# Mutating an antibody against an Hsp90 activator homologue

The surface covered by this antibody consisted of a helix bearing several charged side chains, the neighbouring strands, and loops that included a pair of aspartates. It belonged to an Activator of Hsp90 ATPase homologue 1/2-like C-terminal domain-containing protein from Pseudomonadota.

Target: MLTQPSLTLARRLKAPASKVFEAWTDPTKIVQWFGPGHTIGDSVKADMDVRVGGHFKINFSTDDGQSHQVGGKYLEVTPYQRLVFSWAWHSTPERVSQVTVVLREEGDVTLLTLTHDKFFDEAARDGHKRGWTGTLDKLEKFFA

Starting Fv: VH: QITLKESGPTLVKPTQTLTLTCTVSGFSLTYFLVHWIRQPPGKALEWLGVIDTDGDTKYNAAFMSRLTITKDNSKNQVVLTMNNMDPVDTATYYCARQGMYQPYFQYWGQGTLVTVSS VL: DIQMTQSPSSLSASVGDRVTITCKASQDIGNSLAWYQQKPGKAPKLLIYDASKRFTGVPDRFSGSGYGTDFTFTISSLQPEDIATYFCQQYSNGVFTFGQGTKLEIK

A model of the two together, with the target as the first chain:
């Protein structure tokens, strides 16, 4: 039986929930900020069908010369409030995990809470925590 | 331009404490882990330990009573401290950056030979 | 700890030869194995990760295979610049161990 570790990260973003949701759901927006901290600028490409049962695919390159492709299926799409989608790298498609993004407006800011669970092992969880930390730092700058 | 460089003394006496500094460039210690690994002359590499982004440390059990790894993200430095050095600890000491998601070591410093003798 | 045993400890081959090096883990590590090249006086260089995937910029004459406990590293056509020591590393349980290395020479 595989261990199913999880992580949770939170950020307060200087934008209404509608704009934060758009940043996650419009491919012309997500390519402007997405990627771990070593992602090569302008390398991010996104193909997204944002509806329950729709699929997404994001491609990007990193400073070590590697190319990455991650994709999944949307499990819940609640505008301005909540996204749930599966997550698997093309290189290890059997290692499927799940991401939940929750948005809550707090006056002039939106609290974004990201939960990523169902990891194959703790090393995968820890690595994704590092990757999401860089990605969410870029999302903060996108709205700064 | 990703680089790592080990610095510190190359000769220590038995029982002394070794302090080595790894200075990194071209990436952020906020997002990446740097490990300490050593290689005794003519022998296999031995993993020593790592400090994660939250400041938690993990050490090889064979060395953990003598090891401390610290870091300063703003100075781009990861520091190894190893107490009670013995001649068997003579080795080339490396720092290395692991992959973002898996702990294979993509980039290595040039290494520094530390000799422990009286 | 998971012990990594390499064979052979050294070998000599001619340019153009196919070279095979093996690494055996003392317990099941899945595909959590990397292969490195280390030239004299230099730091190791990553060649293969996840048992079979070439790192960026690594020539396609280098390959790896295996799963579980038995792993193979192959140079399909040996080149003069391939003189080095080659070793494996496991990363399946959060404590990392290395093979003792295989010294490769050109005859």
């Amino acid at each position: 039986m595989l261990t199913q570790p999880s992580l949770t990260l939170a950020r307060r973003l200087k934008a209404p929930a509608s704009k934060v949701f758009e940043a996650w759901t419009d491919p012309t927006k997500i390519v402007q900020w997405f990627g771990p901290g070593h992602t090569i600028g302008d390398s991010v490409k996104a193909d997204m069908d944002v509806r329950v049962g729709g699929h997404f695919k994001i491609n990007f390159s990193t400073d070590d010369g590697q190319s990455h492709q991650v994709g999944g299926k949307y499990l819940e799409v609640t505008p301005y409030q909540r996204l749930v989608f599966s997550w698997a790298w093309h290189s290890t498609p059997e290692r499927v995990s799940q991401v939940t993004v929750v948005l809550r407006e707090e006056g002039d800011v939106t609290l974004l809470t990201l939960t990523h669970d169902k990891f194959f092992d703790e090393a995968a969880r820890d690595g994704h925590k590092r990757g999401w930390t860089g990605t969410l730092d870029k999302l903060e700058k996108f709205f700064a | 331009q990703i680089t790592l460089k080990e610095s510190g003394p190359t000769l220590v006496k038995p029982t002394q404490t070794l302090t080595l500094t790894c200075t990194v460039s071209g990436f952020s210690l906020t997002y990446f882990l740097v490990h300490w690994i050593r290689q005794p002359p003519g022998k296999a590499l031995e993993w020593l330990g790592v400090i994660d982004t939250d400041g938690d440390t993990k050490y090889n059990a064979a060395f953990m009573s003598r090891l401390t790894i610290t870091k300063d993200n703003s100075k781009n430095q990861v520091v190894l401290t190893m107490n009670n050095m013995d001649p068997v600890d003579t080795a080339t000491y490396y720092c290395a950056r692991q992959g973002m998601y898996q702990p294979y070591f993509q980039y290595w410093g040039q290494g520094t030979l530390v000799t422990v003798s009286s | 700890d998971i012990q990594m045993t390499q064979s052979p400890s050294s070998l000599s081959a001619s340019v153009g030869d196919r070279v095979t090096i093996t690494c055996k883990a003392s317990q099941d590590i899945g595909n959590s194995l990397a292969w490195y090249q280390q030239k004299p006086g230099k730091a190791p260089k990553l060649l293969i990760y996840d048992a079979s995937k070439r790192f960026t910029g690594v020539p396609d004459r280098f390959s790896g295979s295996g799963y579980g406990t038995d792993f193979t590293f192959t140079i399909s056509s040996l080149q003069p610049e391939d003189i080095a020591t080659y070793f494996c590393q496991q990363y399946s349980n959060g404590v990392f161990t290395f093979g003792q290395g295989t010294k490769l020479e050109i005859k």

All structures and binding outcomes here were computed, not measured. H: and L: mark the antibody's heavy and light chains, and target residues have no prefix. Numbering is sequential along each chain. Each step was built on the incumbent, the best design so far, and compared with it.

## Step 1: H:T53V + L:F55S

H:Thr53 lay against Arg130, and L:Phe55 against Gln66. With both mutated, predicted affinity fell. Valine still met Arg130, but serine hardly reached Gln66, and H:Met100 and H:Gln106 each lost a hydrogen bond. These losses may have outweighed new bonds to His38 and Arg130.

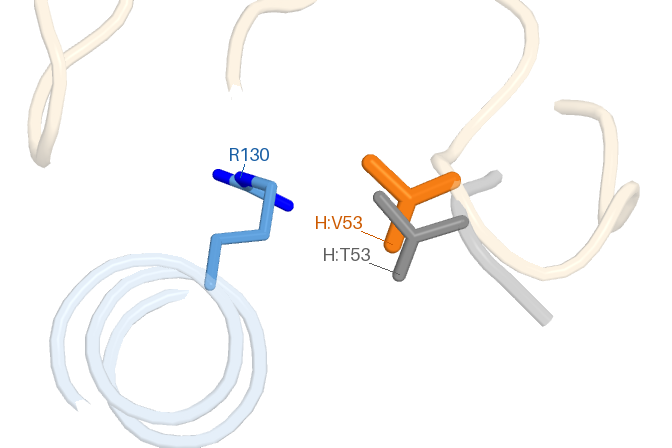
H:T53V beside Arg130, with the old side chain gray, the new one orange and the target blue. In every panel, a dashed line is a polar contact in that particular model; the description keeps to bonds found in a majority of the models.

## Step 2: L:N31R + L:F55L

L:Asn31 grazed Arg95, while L:Phe55 rested on Gln66. I'd call the pair a loser for predicted binding. Arginine formed a salt bridge with Glu94, but leucine made little contact and H:Gln106 lost both hydrogen bonds, apparently a poor trade.

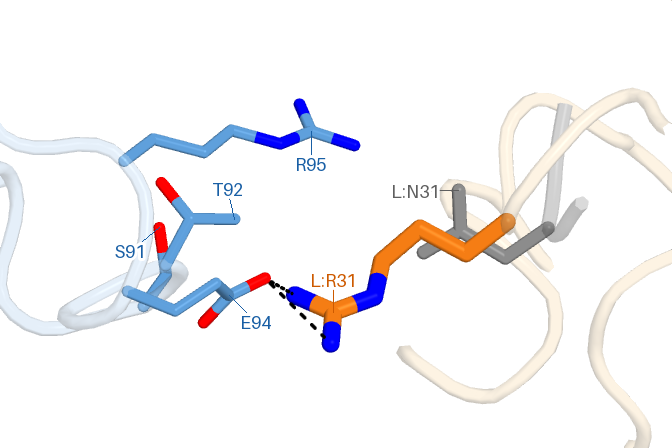
L:N31R near Ser91, Thr92, Glu94 and Arg95.

## Step 3: H:Y31R + H:Y101A

H:Tyr31 covered Gly37, Thr133 and Gly134 and hydrogen-bonded to Asp137; H:Tyr101 lay against Trp89, Gly127 and His128. The mutations brought a steep decline in computed binding. No reliable pose emerged. Glycines leave backbone exposed for flat rings to cover, and two such rings had gone.

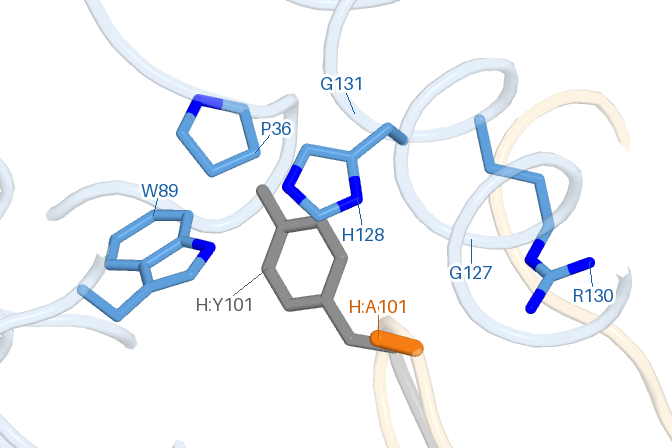
H:Y101A laid onto the earlier design's pose, near Trp89, Gly127 and His128.

## Step 4: H:Y31W + H:Y101F

The same tyrosines, beside Asp137 and Trp89 respectively, became other aromatics. Predicted affinity dropped sharply. The antibody could not be placed with confidence, which suggested that aromatic character alone was insufficient at one or both positions.

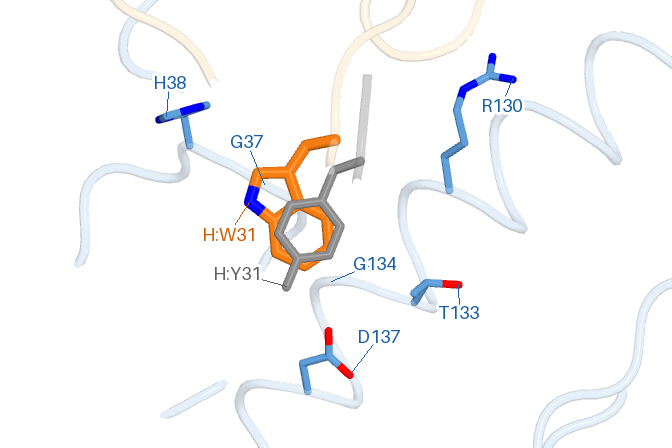
H:Y31W among Gly37, Thr133, Gly134 and Asp137.

## Step 5: H:M100D + H:Y101H

H:Met100 touched His38, Arg130 and Gly131, next to H:Tyr101 on Trp89. This pair was a heavy loser in modelled binding. Again there was no trustworthy pose; burying more polar groups here was probably costly.

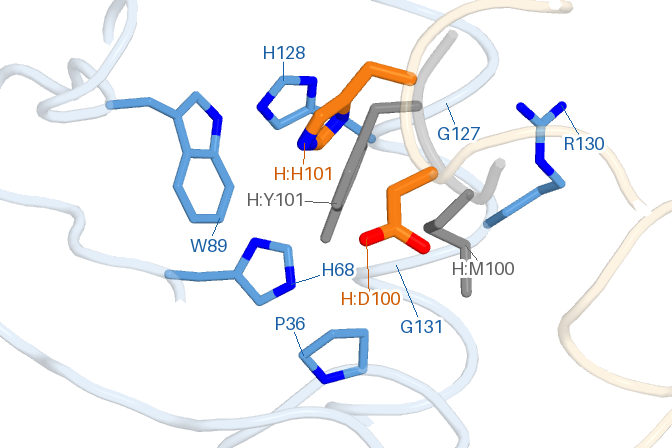
H:M100D + H:Y101H near Pro36, Trp89 and Arg130.

## Step 6: H:Q106N + H:Y107F

H:Gln106 hydrogen-bonded to Asp64 and Gln66, and H:Tyr107 leaned on Asp64. Trimming both improved predicted binding and gave a new incumbent. Both replacements retained Asp64, while H:Ile2 reached Asp63, L:Phe55 reached Asp64, and L:Thr56 gained a backbone hydrogen bond to Gln66. Smaller side chains perhaps let the acidic loop settle closer.

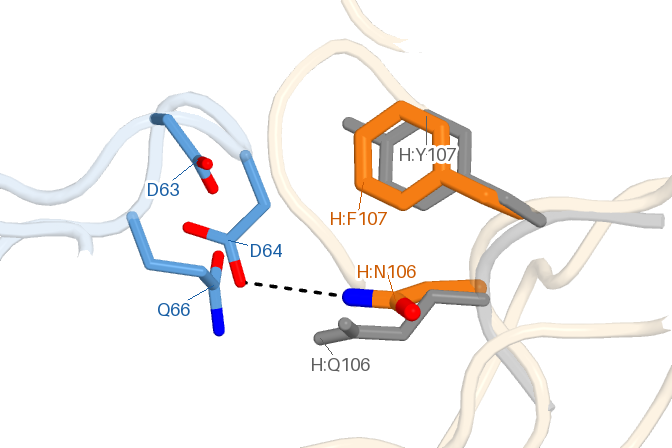
H:Q106N + H:Y107F beside Asp63, Asp64 and Gln66.

## Step 7: H:R97Q + H:Y101V

H:Arg97 formed a salt bridge with Asp63, and H:Tyr101 spanned Trp89 and the helix. With these mutations, expected affinity plunged. The pose was uncertain, but removing a charge pair and a broad ring plausibly loosened two patches at once.

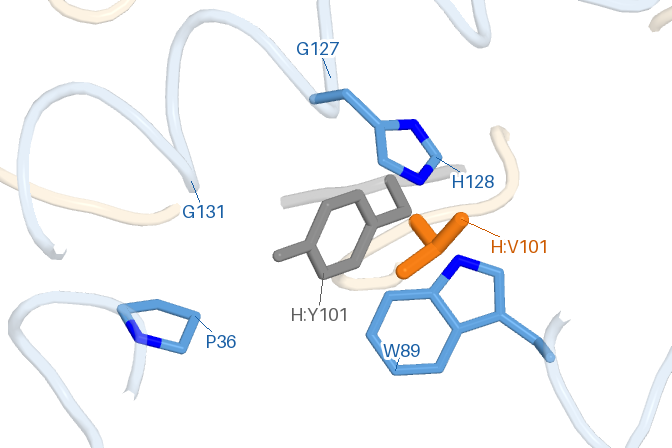
H:Y101V near Pro36, Trp89 and His128.

## Step 8: H:Y31H + L:F55L

H:Tyr31 lay across Gly37 and the helix, and L:Phe55 now touched Asp64 and Gln66. I'd rate this a major loss for predicted binding. Histidine kept the Asp137 hydrogen bond but packed only against Gly134, and leucine kept only Gln66. Reduced coverage seemed the likely cost.

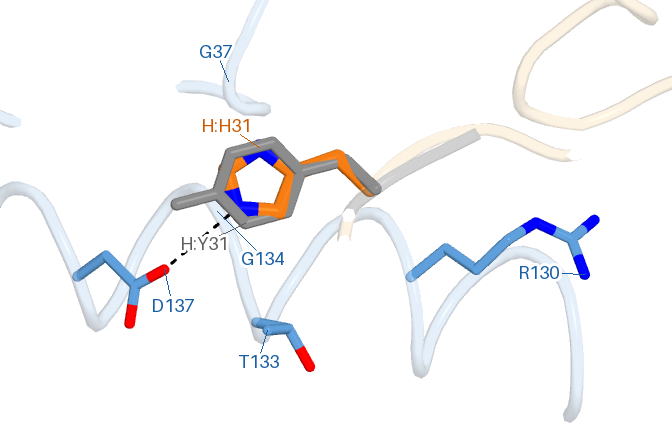
H:Y31H beside Gly37, Gly134 and Asp137.

## Step 9: H:R97L + H:N106T

H:Arg97 held Asp63, and H:Asn106 held Asp64. Replacing them produced a large decline in computed binding. Leucine found no stable partner, threonine only brushed Gln66, and the pose shifted, reducing H:Tyr31's packing. The two polar links had probably helped position the antibody.

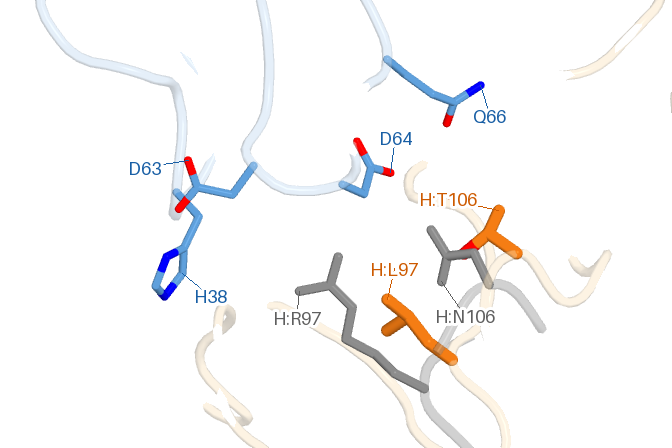
H:R97L + H:N106T near Asp63, Asp64 and Gln66.

## Step 10: H:Q98R + H:M100H

H:Gln98 skirted Arg130, which H:Met100 engaged through packing and a backbone hydrogen bond. Once both were changed, predicted affinity fell steeply. The new arginine sat near Arg130, presumably repelling it, and histidine touched only Pro36. The salt bridge from H:Asp54 to Lys129 also disappeared.

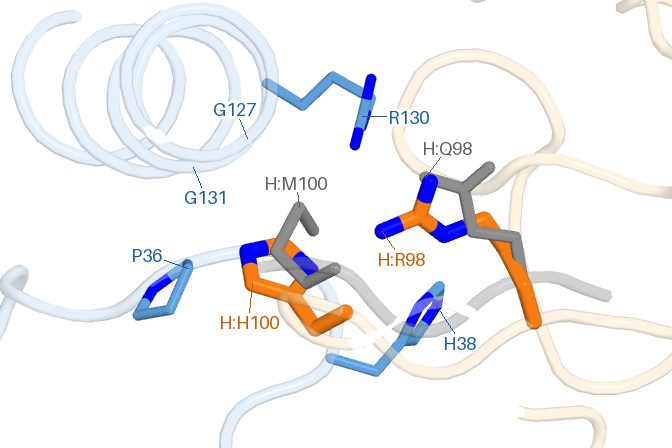
H:Q98R + H:M100H around Pro36, His38 and Arg130.

## Step 11: H:L33A + H:P103Q

H:Leu33 pressed against Arg130, whereas H:Pro103 had no lasting contact. The pair was a winner for predicted binding and became the incumbent. Alanine left Arg130 and glutamine merely grazed Ala123, but H:Asp52 gained a salt bridge to Arg130 and H:Ser28 a backbone hydrogen bond to His38. H:Met100 exchanged His38 for Pro36. Extra room around Arg130 or a freer CDR-H3 could have helped.

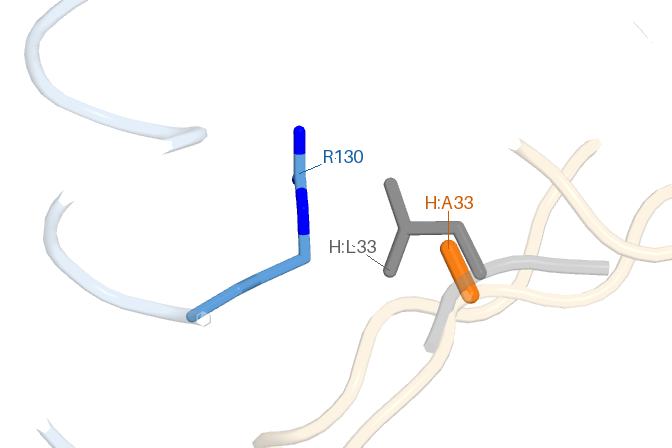
H:L33A beside Arg130.

## Step 12: H:F27S + H:M100W

H:Phe27 lightly touched His38 and Asp63; H:Met100 lay against Pro36 and Arg130. These mutations gave a sharp decline in modelled binding. Serine remained marginal, while tryptophan reached His68, Trp89 and Gly131. H:Tyr101 lost the latter two, as though crowded out by its neighbour.

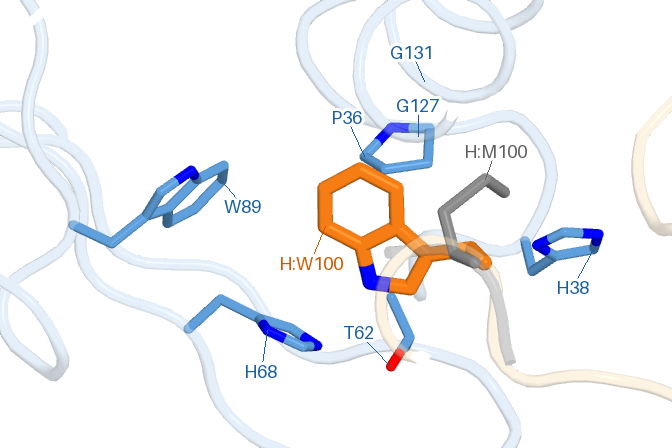
H:M100W among Pro36, His68, Trp89 and Gly131.

## Step 13: H:F32S + H:R97Y

H:Phe32 rested on His38, and H:Arg97 paired with Asp63. With both replaced, predicted affinity was far lower. Serine hydrogen-bonded to His38, but tyrosine scarcely met the target. The new bond and extra helix contacts apparently could not make up for the lost packing and salt bridge.

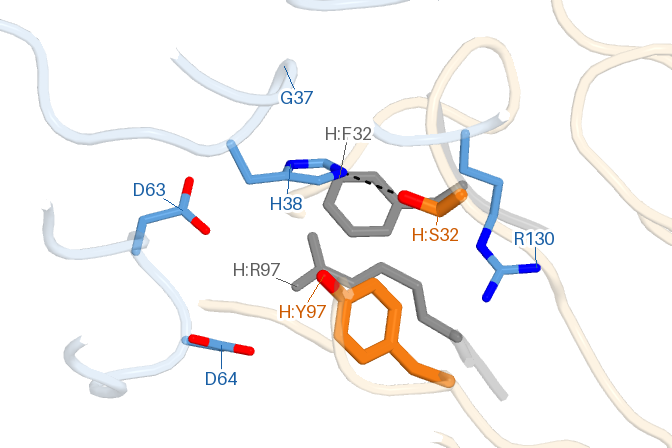
H:F32S + H:R97Y near His38, Asp63 and Asp64.

## Step 14: H:D52E + L:N31D

H:Asp52 formed a salt bridge with Arg130, and L:Asn31 just reached Arg95. I'd call this a winner for computed binding, and it became the incumbent. Glutamate kept the bridge despite lying near the like-charged Asp126; L:Asp31 made no persistent contact. H:Gly99 gained a backbone hydrogen bond to Arg130, H:Tyr101 reached Phe60, and H:Gln103 settled on Ala123. The longer acid may have positioned Arg130 better, though neither mutation was tested alone.

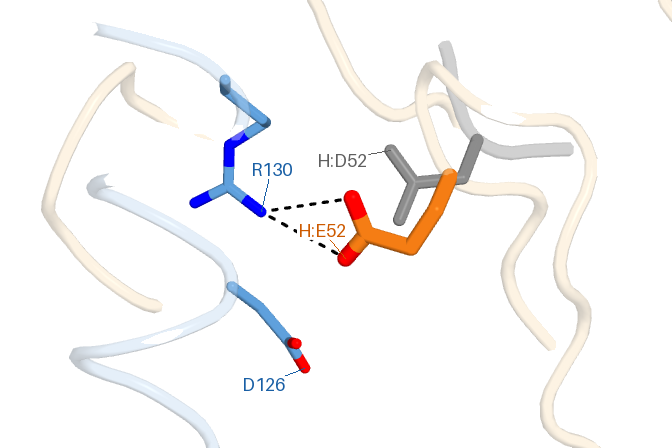
H:D52E beside Asp126 and Arg130.

## Step 15: H:S28F + H:M100E

H:Ser28 bonded through its backbone to His38, and H:Met100 contacted Pro36 and Arg130. Mutating them brought a large drop in predicted binding. Phenylalanine lost the His38 bond. Glutamate kept the backbone bond to Arg130 without packing against it, and H:Tyr101 left Phe60. A carboxylate perhaps suited this partly nonpolar spot poorly.

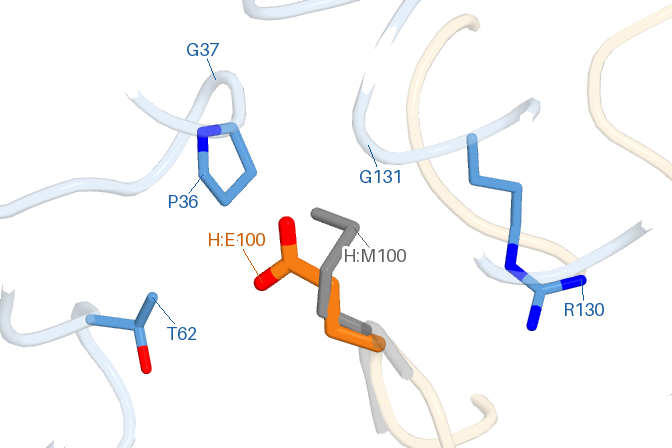
H:M100E near Pro36, Arg130 and Gly131.

## Step 16: H:F27N + H:M100L

H:Phe27 sat at the fringe of His38 and Asp63, with H:Met100 on Pro36 and Arg130. In this variant, expected affinity fell heavily. Asparagine gained a hydrogen bond to Asp63, but leucine lost the Arg130 packing, and the backbone bonds from H:Ser28 and H:Gly99 vanished. Branched leucine may have lacked methionine's reach.

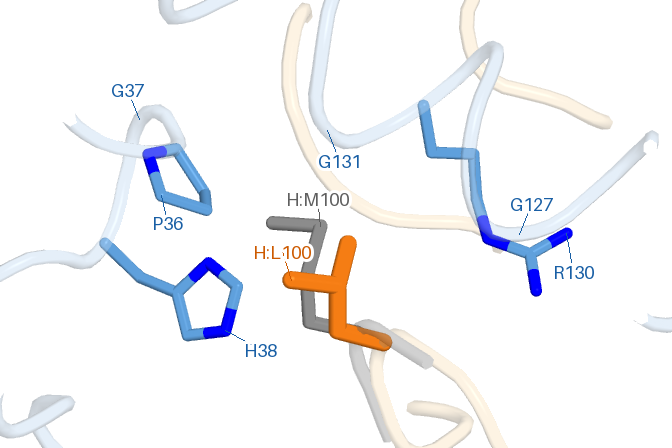
H:M100L near Pro36, His38 and Arg130.

## Step 17: H:Q102M + H:Y104F

H:Gln102 skimmed His68 and Arg130, and H:Tyr104 skimmed Asp64 and Gln66. The pair was a loser for predicted binding. Methionine stayed peripheral and phenylalanine had no regular partner. H:Gly99 lost its Arg130 bond while L:Lys53 gained one to Ser91's backbone, so the contacts offered no clear explanation.

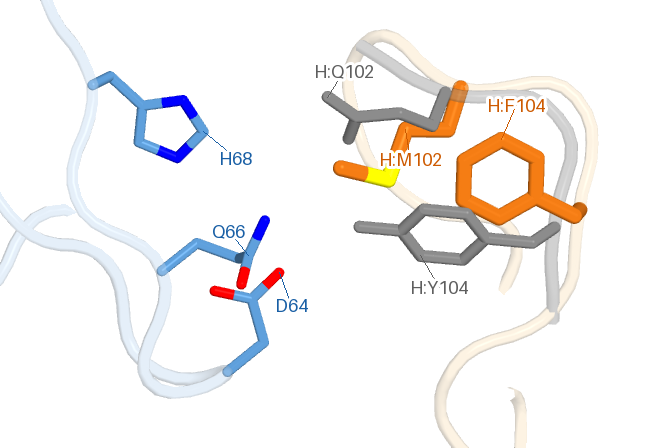
H:Q102M + H:Y104F near Asp64, Gln66 and His68.

## The final design

The best design came from step 14 and carried H:L33A + H:D52E + H:P103Q + H:Q106N + H:Y107F + L:N31D. It was predicted to bind far better than the starting antibody, with a confidently modelled interface.

Final Fv: VH: QITLKESGPTLVKPTQTLTLTCTVSGFSLTYFAVHWIRQPPGKALEWLGVIETDGDTKYNAAFMSRLTITKDNSKNQVVLTMNNMDPVDTATYYCARQGMYQQYFNFWGQGTLVTVSS VL: DIQMTQSPSSLSASVGDRVTITCKASQDIGDSLAWYQQKPGKAPKLLIYDASKRFTGVPDRFSGSGYGTDFTFTISSLQPEDIATYFCQQYSNGVFTFGQGTKLEIK

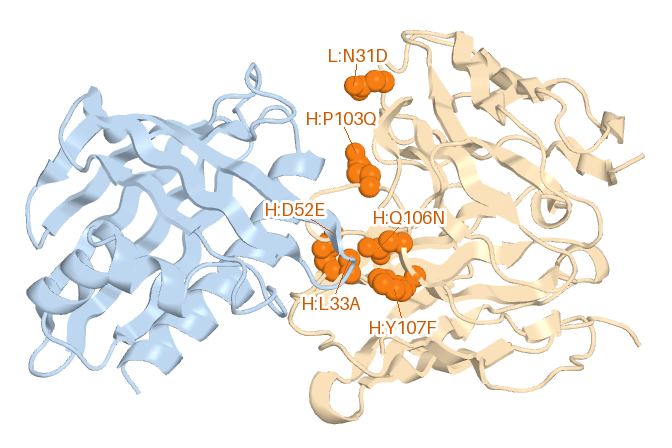
The final complex, with the target pale blue, the antibody pale orange and the mutated side chains as orange spheres.

## What this target wanted

The predictions favored tyrosines over the glycine-bearing face of the helix: H:Tyr31 by Gly134 and Asp137, and H:Tyr101 by Gly127 and Trp89. They favored slender, flexible H:Met100 against Pro36 and Arg130, along with complementary charges: H:Arg97 for Asp63, H:Glu52 for Arg130 and H:Asp54 for Lys129. Around Asp64 and Gln66, the preferred combination was the short amide of H:Asn106 with the rings of H:Phe107 and L:Phe55. Small H:Ala33 was favored together with H:Gln103.

The changes to avoid were replacing either central tyrosine, even with another aromatic, exchanging H:Met100, neutralizing H:Arg97, shrinking L:Phe55 and putting positive charge beside Arg130. Because mutations always came in pairs, these individual preferences remained inferences. The predicted gains came from changes around the central contact residues that left those residues in place.